Client: This site mixes acidic and basic side chains with methionine, tyrosine, prolines and glycines. How does a small protein satisfy such varied chemistry?

Consultant: It has to cover nonpolar surface while finding partners for the polar groups it buries. What do the sequences look like?

Client: The target is a SnoaL-like domain-containing protein from Gallaecimonas: MRLLYLLFLLLSTAAMANQDPLLLARKYMQAYTAMDYGELEQLYHFDAVFEDPSAAVQGNSQKLAGRQAILGFLKKAQRGVGQIRFVENNHMVIGSWVILVGEYHYLVSGPQFGLGPQPVWIVVKGITELNVDTGNQQIRTHRDMLDYEALPEQLQ

The starting design is a 75-residue minibinder: MKLKLKKTEEEENATFYVFVVENPEEVNTDLFEIDEDGDVVPVIRKNKSGYPQLVSAPVSDEEEDEIMEQAKALI

Predicted structure:
């Protein structure tokens, strides 16, 4: 009787965690900021979408469709990036959408930005919007709205 | 390019392999980092999935492949 009751409690807890969009979003953000492309390959839907319309201010708006296109892009775009951290200041959960408000901290190559021979920390504030699929434990959409216009001021 | 492994730094989500270019006068090192000892130091990050990636400045695909080929034997 007690052993069966304890097993039922464990199963109920696991089922509730599986239905939590915020938990899945944070798991994804951990893999994304770790640049763990192997884990990301498991987390992206086959038809996942990655968008960064805010990069248009740098002449570089992005919309990528498909898991493999996203991974290929990330591997290339993240050359010269030593570390990524996301500081979550706030969040919102609306159905399958998780909205994360915060700051991306990038450790980037100093020579790449003309900042001397040492790596440099830069900060880009904004919002990451995630559409998650808790049933499959995968990500359907990653959309960034980041303040790239503040970046040149940091480097001056 | 001739590389020697200088140090390995473990972090929660990745291992960083710091190399030294032993023949800096024979290669283009303009976009690589220089550490406190004056060494030209390419850095490779290996994530939890084991994917190695050059985190030094942008080099050509051919140069990256050459660096990665030599580094593979050292890690």
């Amino acid at each position: 009787m007690r052993l069966l009751y304890l097993l039922f409690l464990l199963l109920s807890t696991a089922a509730m965690a599986n239905q939590d969009p915020l938990l899945l979003a944070r798991k994804y953000m951990q893999a994304y900021t770790a640049m763990d492309y192997g884990e990301l390959e498991q987390l992206y839907h086959f038809d996942a979408v990655f968008e960064d319309p805010s990069a248009a201010v740098q002449g570089n708006s992005q919309k990528l469709a498909g898991r493999q296109a996203i991974l290929g892009f990330l591997k290339k775009a993240q050359r010269g990036v030593g570390q990524i951290r996301f500081v979550e200041n706030n969040h919102m959960v609306i159905g399958s959408w998780v909205i994360l408000v915060g700051e991306y901290h990038y450790l980037v190559s100093g020579p790449q930005f003309g900042l001397g021979p040492q790596p440099v920390w830069i900060v880009v504030k904004g919002i990451t919007e995630l559409n998650v699929d808790t049933g499959n434990q995968q990500i359907r959409t990653h959309r960034d709205m980041l303040d790239y216009e503040a970046l040149p001021e940091q480097l001056q | 390019m001739k590389l020697k492994l200088k140090k390995t730094e473990e972090e929660e989500n990745a291992t960083f392999y710091v190399f030294v270019v032993e023949n800096p006068e024979e290669v283009n090192t303009d976009l690589f980092e220089i550490d406190e000892d004056g060494d030209v130091v390419p850095v490779i990050r290996k994530n939890k999935s084991g994917y190695p990636q050059l985190v030094s400045a942008p080099v050509s695909d051919e140069e990256e492949d050459e660096i990665m080929e030599q580094a593979k034997a050292l890690i």

Consultant: All structures and changes in binding here are computed, with none measured. Each variant is compared with the parent sequence, the best design up to that point. Edits are always in the binder, and I label target residues as such.

Client: What happens with Ile34Trp, Tyr51Leu and Gln53Glu?

Consultant: Predicted binding is far weaker, with no reliable pose. In the parent, the Ile34 backbone hydrogen-bonds to target Pro117 and Gln118, Tyr51 lies against target Tyr37 and Lys75, and Gln53 hydrogen-bonds to both. Changing size and charge together may disrupt both patches.

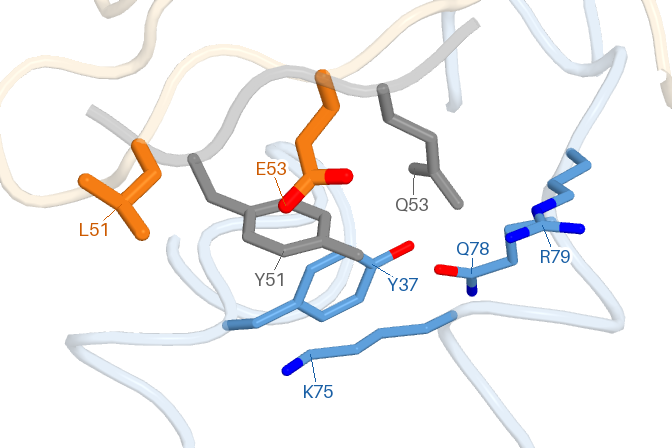
Gln53Glu and Tyr51Leu near target Tyr37 and Lys75, with old side chains gray, new ones orange and target residues blue. Dashes in these pictures mark polar contacts in a single prediction; the description keeps to bonds found in a majority of the models.

Client: And Asn47Ser, Gln53His and Asp61Glu?

Consultant: Predicted affinity increases, making this the parent sequence. Strand residue 53 leaves target Tyr37 and Lys75 to rest on target Met35 and hydrogen-bond to the target Val81 backbone, a dual role suited to histidine's polar ring. Ser47 still touches target Asp36 but drops asparagine's bond to target Met35, and Glu61 gives up the salt bridge to target Arg79. Arg45 shifts its hydrogen bonding from target Val81 to target Ala34 and Gly82. No edit can be credited alone.

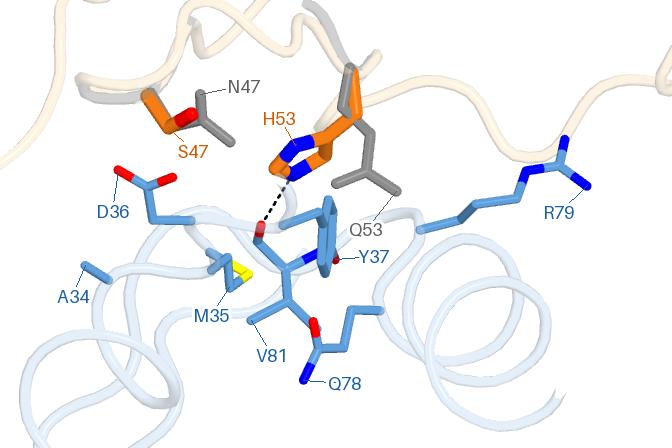
Gln53His and Asn47Ser with target Met35, Asp36, Tyr37 and Val81.

Client: How do His53Val and Val59Gln compare?

Consultant: They are computed to be unfavorable. Val53 touches target Tyr37, but loses the target Met35 contact and has no polar group for target Val81. Loop residue 59 loses its backbone bond to target Arg79, and Ile34 detaches from target Pro117, suggesting a wider shift.

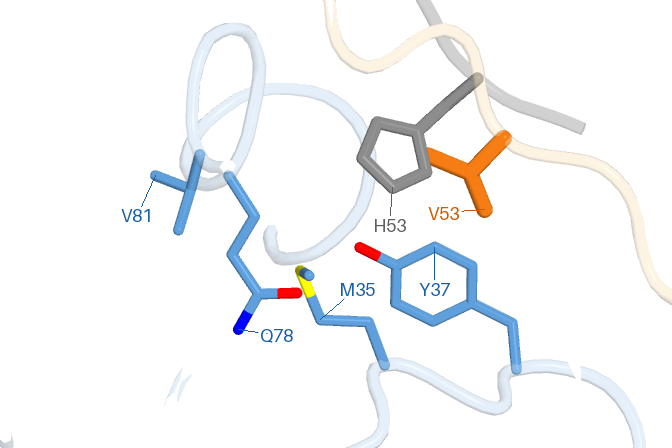
His53Val among target Met35, Tyr37 and Val81.

Client: What about Phe16His, Arg45Tyr and Ala57Arg?

Consultant: This is expected to be a much weaker binder, without a dependable pose. Phe16 normally covers target Gly82, while strand residue Arg45 bonds to the backbone of target Ala34 and Gly82, which tyrosine probably cannot reproduce. Arg57 might also repel target Arg79.

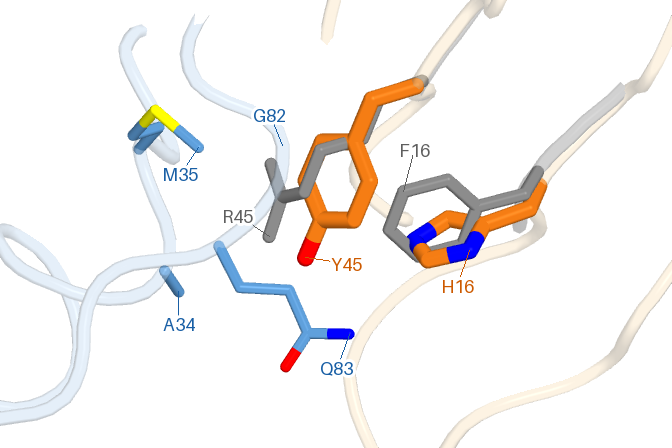
Arg45Tyr and Phe16His, laid onto the parent's pose, near target Ala34, Met35 and Gly82.

Client: Suppose we take Glu33Asp with Glu61Tyr?

Consultant: Predicted affinity decreases. The shorter loop residue Asp33 gains a hydrogen bond to target Ser109 but loses target Pro111 and Pro117. Tyr61, in the helix, leans on target Lys76 and Arg79 without complementing their charge. Phe16 and Arg45 also lose contacts at target Gly82.

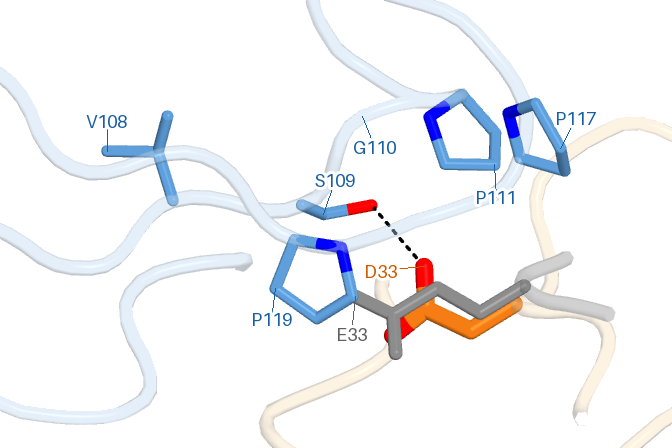
Glu33Asp beside target Ser109, Pro111, Pro117 and Pro119.

Client: What comes of Phe32Gln and Ser60Ala?

Consultant: The variant is far inferior by the score, and its placement is uncertain. These loop residues only graze target Pro111 and Arg79, respectively, so contacts explain little. Phe32 may support the binder's own fold.

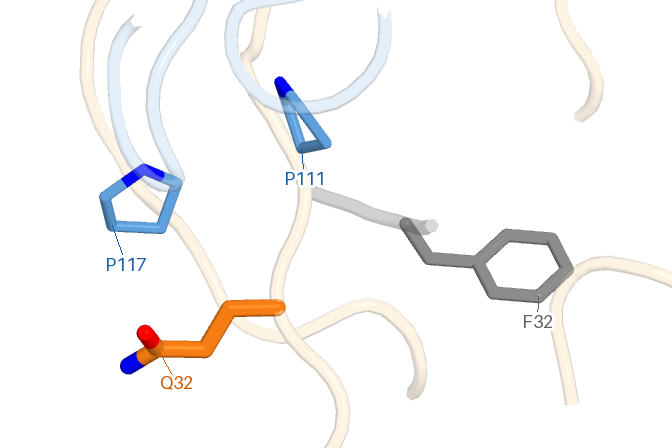
Phe32Gln, overlaid on the parent's pose, near target Pro111 and Pro117.

Client: And Ser47Asp with Val55Ile?

Consultant: Predicted binding is weaker. Asp47 gains a backbone partner in target Tyr37 but puts negative charge beside target Asp36, and Ser49 loses its backbone bond to that aspartate. In the strand, Ile55 touches target Gly80 but loses valine's backbone bond there and its contact with target Gly82. Repulsion or bulk could be responsible.

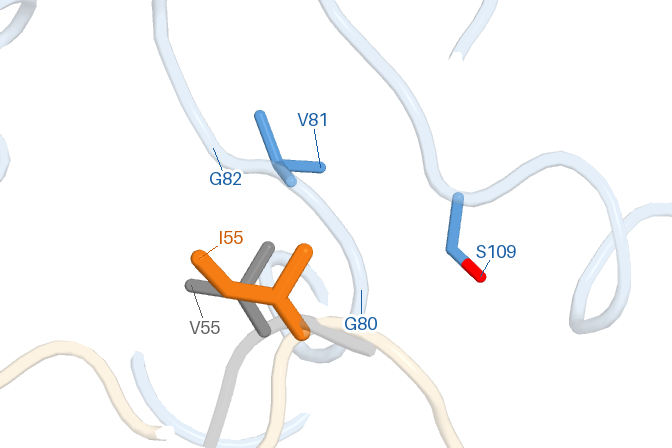
Val55Ile alongside target Gly80, Val81 and Gly82.

Client: How do Ala57Pro and Pro58Asp fare?

Consultant: The pair is computed to be favorable and joins the parent sequence. Pro57 has no lasting target contact, where alanine brushed target Arg79, and Asp58 touches target Gln112 as proline did. Glu33 gains a hydrogen bond to target Ser109, and Val55 now rests on target Val81. Moving the proline may reshape the loop helpfully.

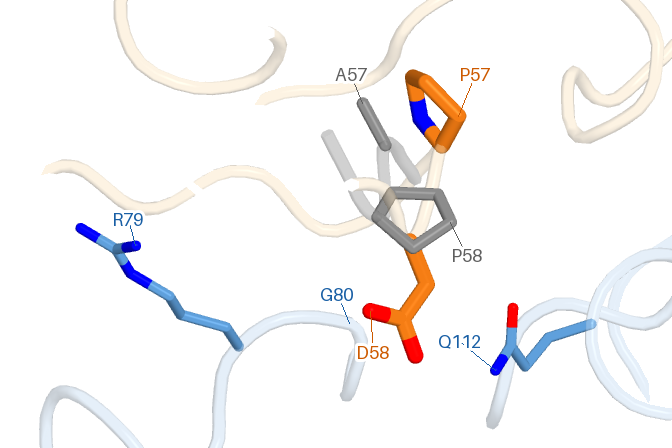
Pro58Asp and Ala57Pro near target Arg79, Gly80 and Gln112.

Client: What do Ile34Thr and Arg45Glu do?

Consultant: Predicted affinity decreases sharply, and no convincing pose emerges. Glutamate cannot donate arginine's hydrogen bonds to the backbone of target Ala34 and Gly82. Threonine offers target Pro117 less nonpolar surface than isoleucine.

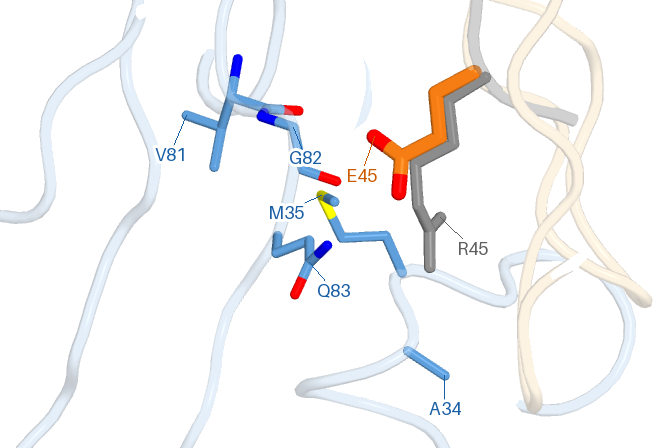
Arg45Glu, placed on the parent's pose, near target Ala34, Met35 and Gly82.

Client: What about Leu31Met, Phe32Tyr and Leu54Ala?

Consultant: Together they are computed to be highly unfavorable, leaving the pose unresolved. Leu31 and Phe32 merely brush the area around target Pro111, and Leu54 bonds to target Gly80 through backbone, which alanine also has. Disturbed packing inside the binder is one possible explanation.

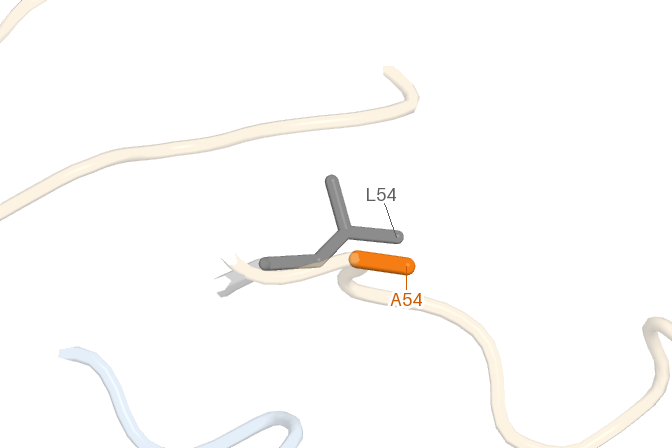
Leu54Ala on the parent's pose, with no target residue close enough to draw.

Client: And Glu33Trp with Val55Phe?

Consultant: A far weaker binder is expected, with no trustworthy pose. Glu33 fits against target Ser109 and the nearby prolines, while Val55 sits on target Val81 and Gly82. Large rings may crowd those spaces.

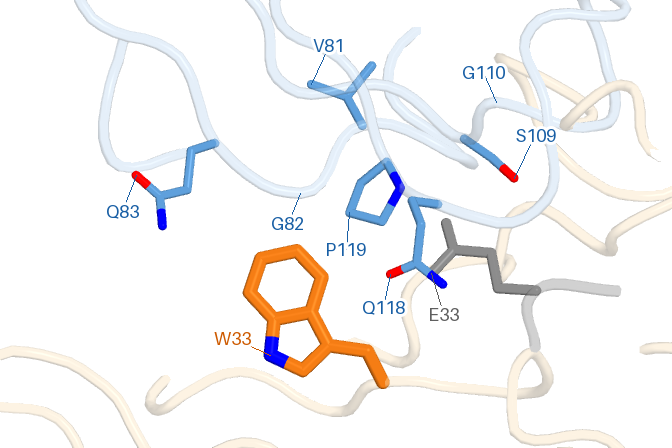
Glu33Trp, superimposed on the parent's pose, near target Ser109 and Pro119.

Client: What if Arg45Glu is paired with Lys48Arg?

Consultant: Predicted binding is much weaker, again without a settled pose. Lys48 hardly touches target Asp36, and arginine preserves its charge. Suspicion therefore falls on losing Arg45's bonds to the target backbone, though that edit is not isolated.

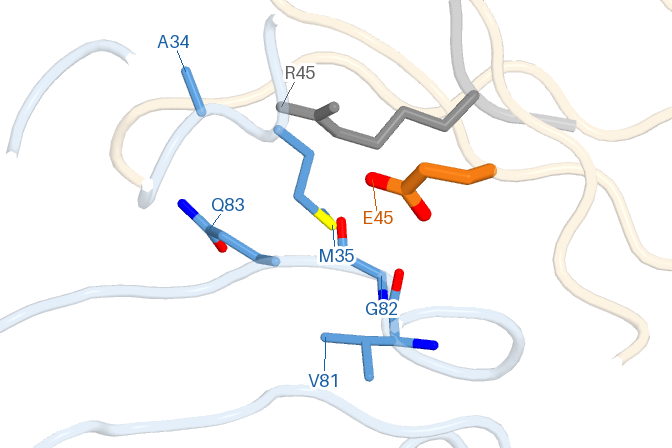
Arg45Glu near target Ala34, Met35 and Gly82.

Client: How about Phe32Val and Ser49Tyr?

Consultant: By the score this is greatly inferior, and the pose is unreliable. Little Ser49 hydrogen-bonds from its loop to target Asp36 and the target Gly38 backbone, where tyrosine may not fit. Replacing Phe32, only lightly in contact, could also matter.

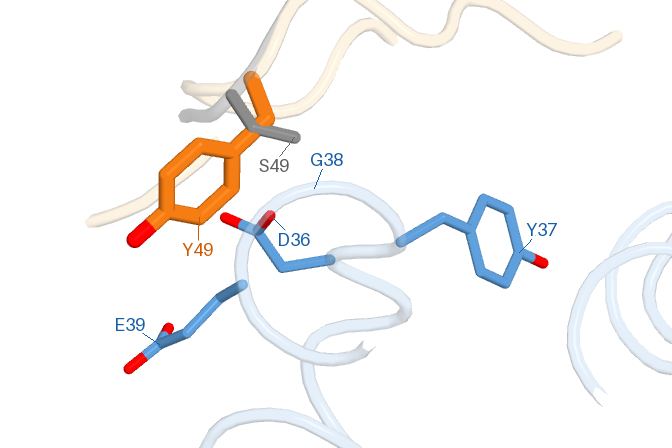
Ser49Tyr, set on the parent's pose, beside target Asp36 and Gly38.

Client: And Pro42Val with Val59Ile?

Consultant: Predicted affinity increases greatly, and this becomes the parent sequence. Ile59 makes a backbone hydrogen bond to target Arg79, which Val59 no longer held. Position 42 has no steady target contact either way, while Glu33 and Glu64 lose packing on target Pro117 and Arg79, respectively. These contacts hardly explain so large a gain. Valine may stabilize its strand, since it supplies the backbone NH that proline lacks.

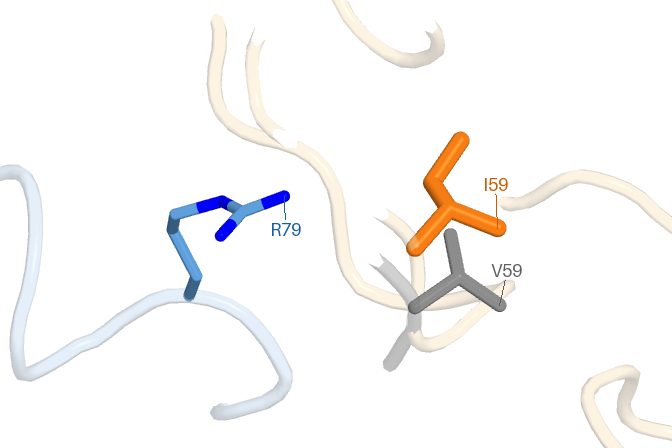
Val59Ile next to target Arg79.

Client: What follows from Ile34Val and Arg45Asp?

Consultant: The variant is expected to bind far more weakly and finds no clear pose. Aspartate lacks arginine's reach and donors for the backbone of target Ala34 and Gly82, while valine may cover target Pro117 less well.

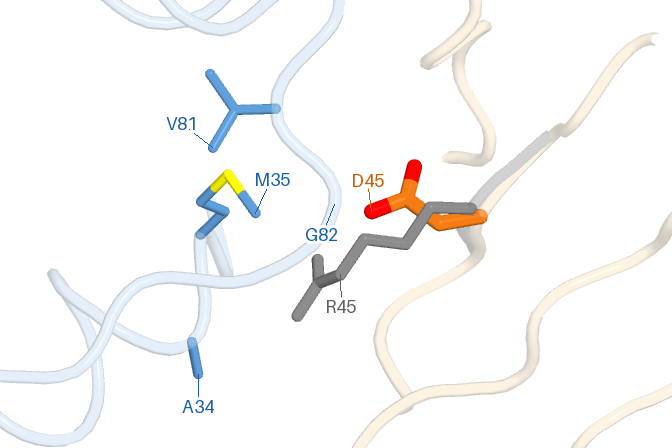
Arg45Asp, laid onto the parent's pose, near target Ala34, Met35 and Gly82.

Client: And Arg45Thr, Lys48Tyr and His53Leu?

Consultant: That combination is computed to be very unfavorable, with no firm placement. Arg45 and His53 both touch target Met35 and bond to target backbone. Threonine is probably too short for that job, and leucine's side chain cannot hydrogen-bond. Lys48 is peripheral.

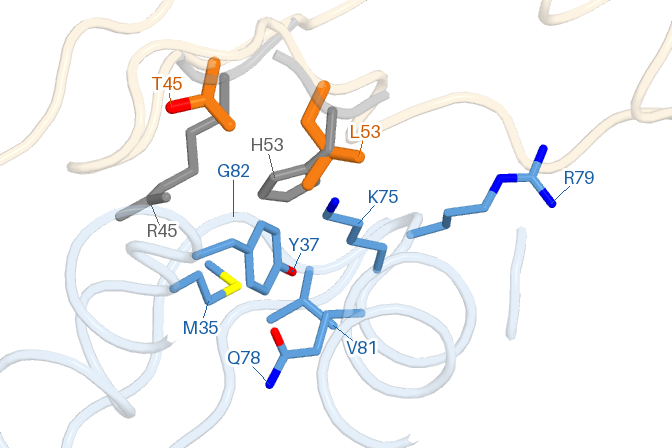
His53Leu and Arg45Thr, on the parent's pose, around target Met35, Val81 and Gly82.

Client: What about Asp35Lys with Arg45Leu?

Consultant: Predicted binding is far weaker, and the pose is undetermined. Leucine might still cover target Met35, but cannot replace Arg45's hydrogen bonds. Binder Asp35 only skims target Gln118, so the effect of reversing its charge is unclear.

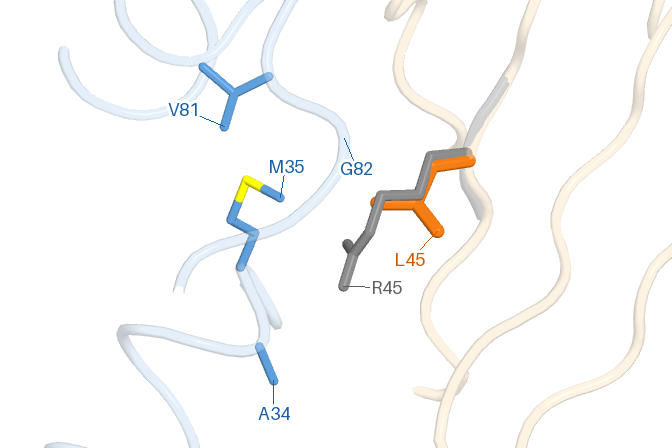
Arg45Leu, overlaid on the parent's pose, near target Ala34, Met35 and Gly82.

Client: How do Glu33Tyr, Arg45Gln and Tyr51Trp perform?

Consultant: Predicted affinity decreases steeply, with no credible pose. Glutamine can donate hydrogen bonds but is shorter than arginine and uncharged. The other edits add bulk where Glu33 meets target Ser109 and Tyr51 meets target Tyr37 and Lys75, so several causes are plausible.

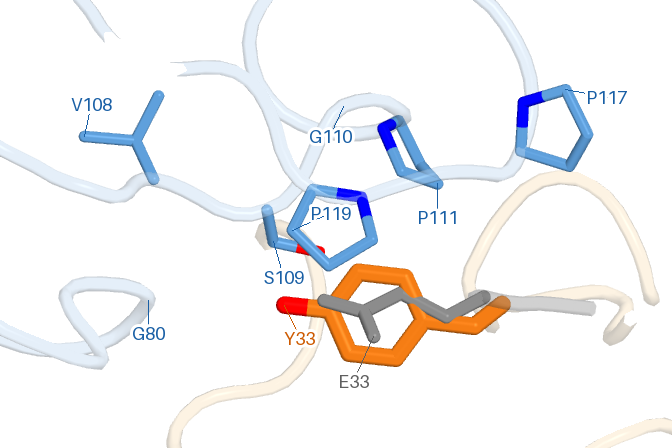
Glu33Tyr, placed on the parent's pose, near target Ser109, Pro111 and Pro119.

Client: And Phe16Met, Phe32Glu and Glu61Asp?

Consultant: The result is far inferior by the score and lacks a well-defined pose. In this parent, Glu61 forms a salt bridge with target Lys76 that aspartate might not reach. The variant also removes Phe16's ring from target Gly82 and puts charge at the formerly nonpolar position 32.

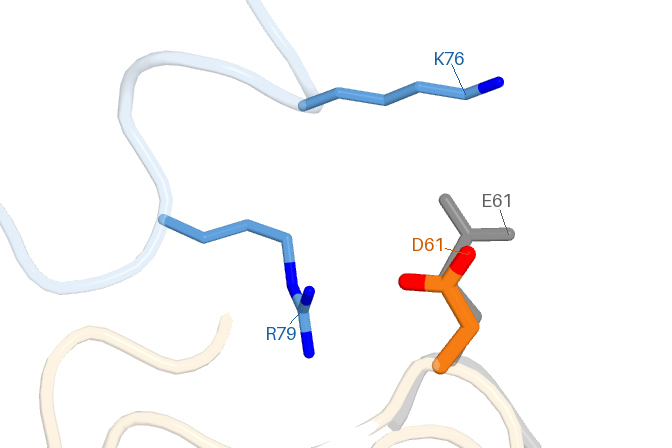
Glu61Asp, superimposed on the parent's pose, near target Lys76 and Arg79.

Client: Which design comes out best overall?

Consultant: The one carrying Pro42Val, Asn47Ser, Gln53His, Ala57Pro, Pro58Asp, Val59Ile and Asp61Glu. It has a confidently modelled interface and is expected to be a much stronger binder than the start.

Its sequence is: MKLKLKKTEEEENATFYVFVVENPEEVNTDLFEIDEDGDVVVVIRKSKSGYPHLVSPDISEEEEDEIMEQAKALI

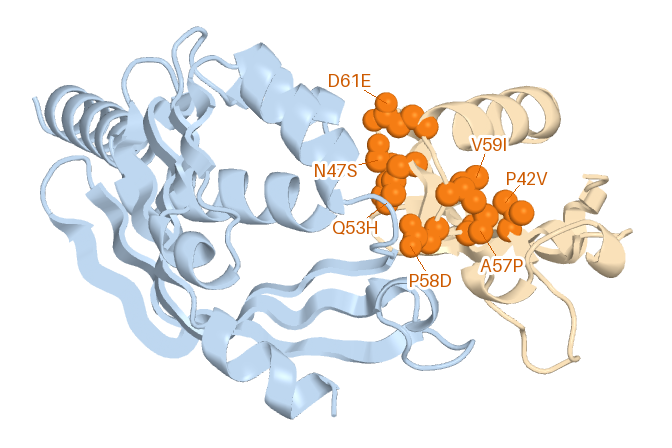
The final complex, with the target pale blue, the binder pale orange and side chains that differ from the start as orange spheres.

Client: So what does this target want from a binder?

Consultant: The predictions favor hydrogen bonds to its backbone, backed by close packing. Arg45 supplies a long donor for target Ala34 and Gly82, and His53 a polar ring for target Val81, with both resting on target Met35. Binder residues 34, 54 and 59 bond through their own backbones to target Pro117, Gly80 and Arg79, respectively.

Around these, the predictions favor small, neutral serines at 47 and 49 by target Asp36, compact Val55, aromatic Phe16 and Tyr51, and nonpolar Ile34. Glutamates fit at 33, by target Ser109, and at 61 and 64, opposite target Lys76 and Arg79. Residues with little contact, such as Phe32, Val42 and Pro57, may matter through the binder's shape.

They disfavor replacing Arg45 or Phe32, placing an acid beside target Asp36, and putting large rings at 33, 34, 49 or 55. Because every variant combines edits, each of these preferences remains an inference.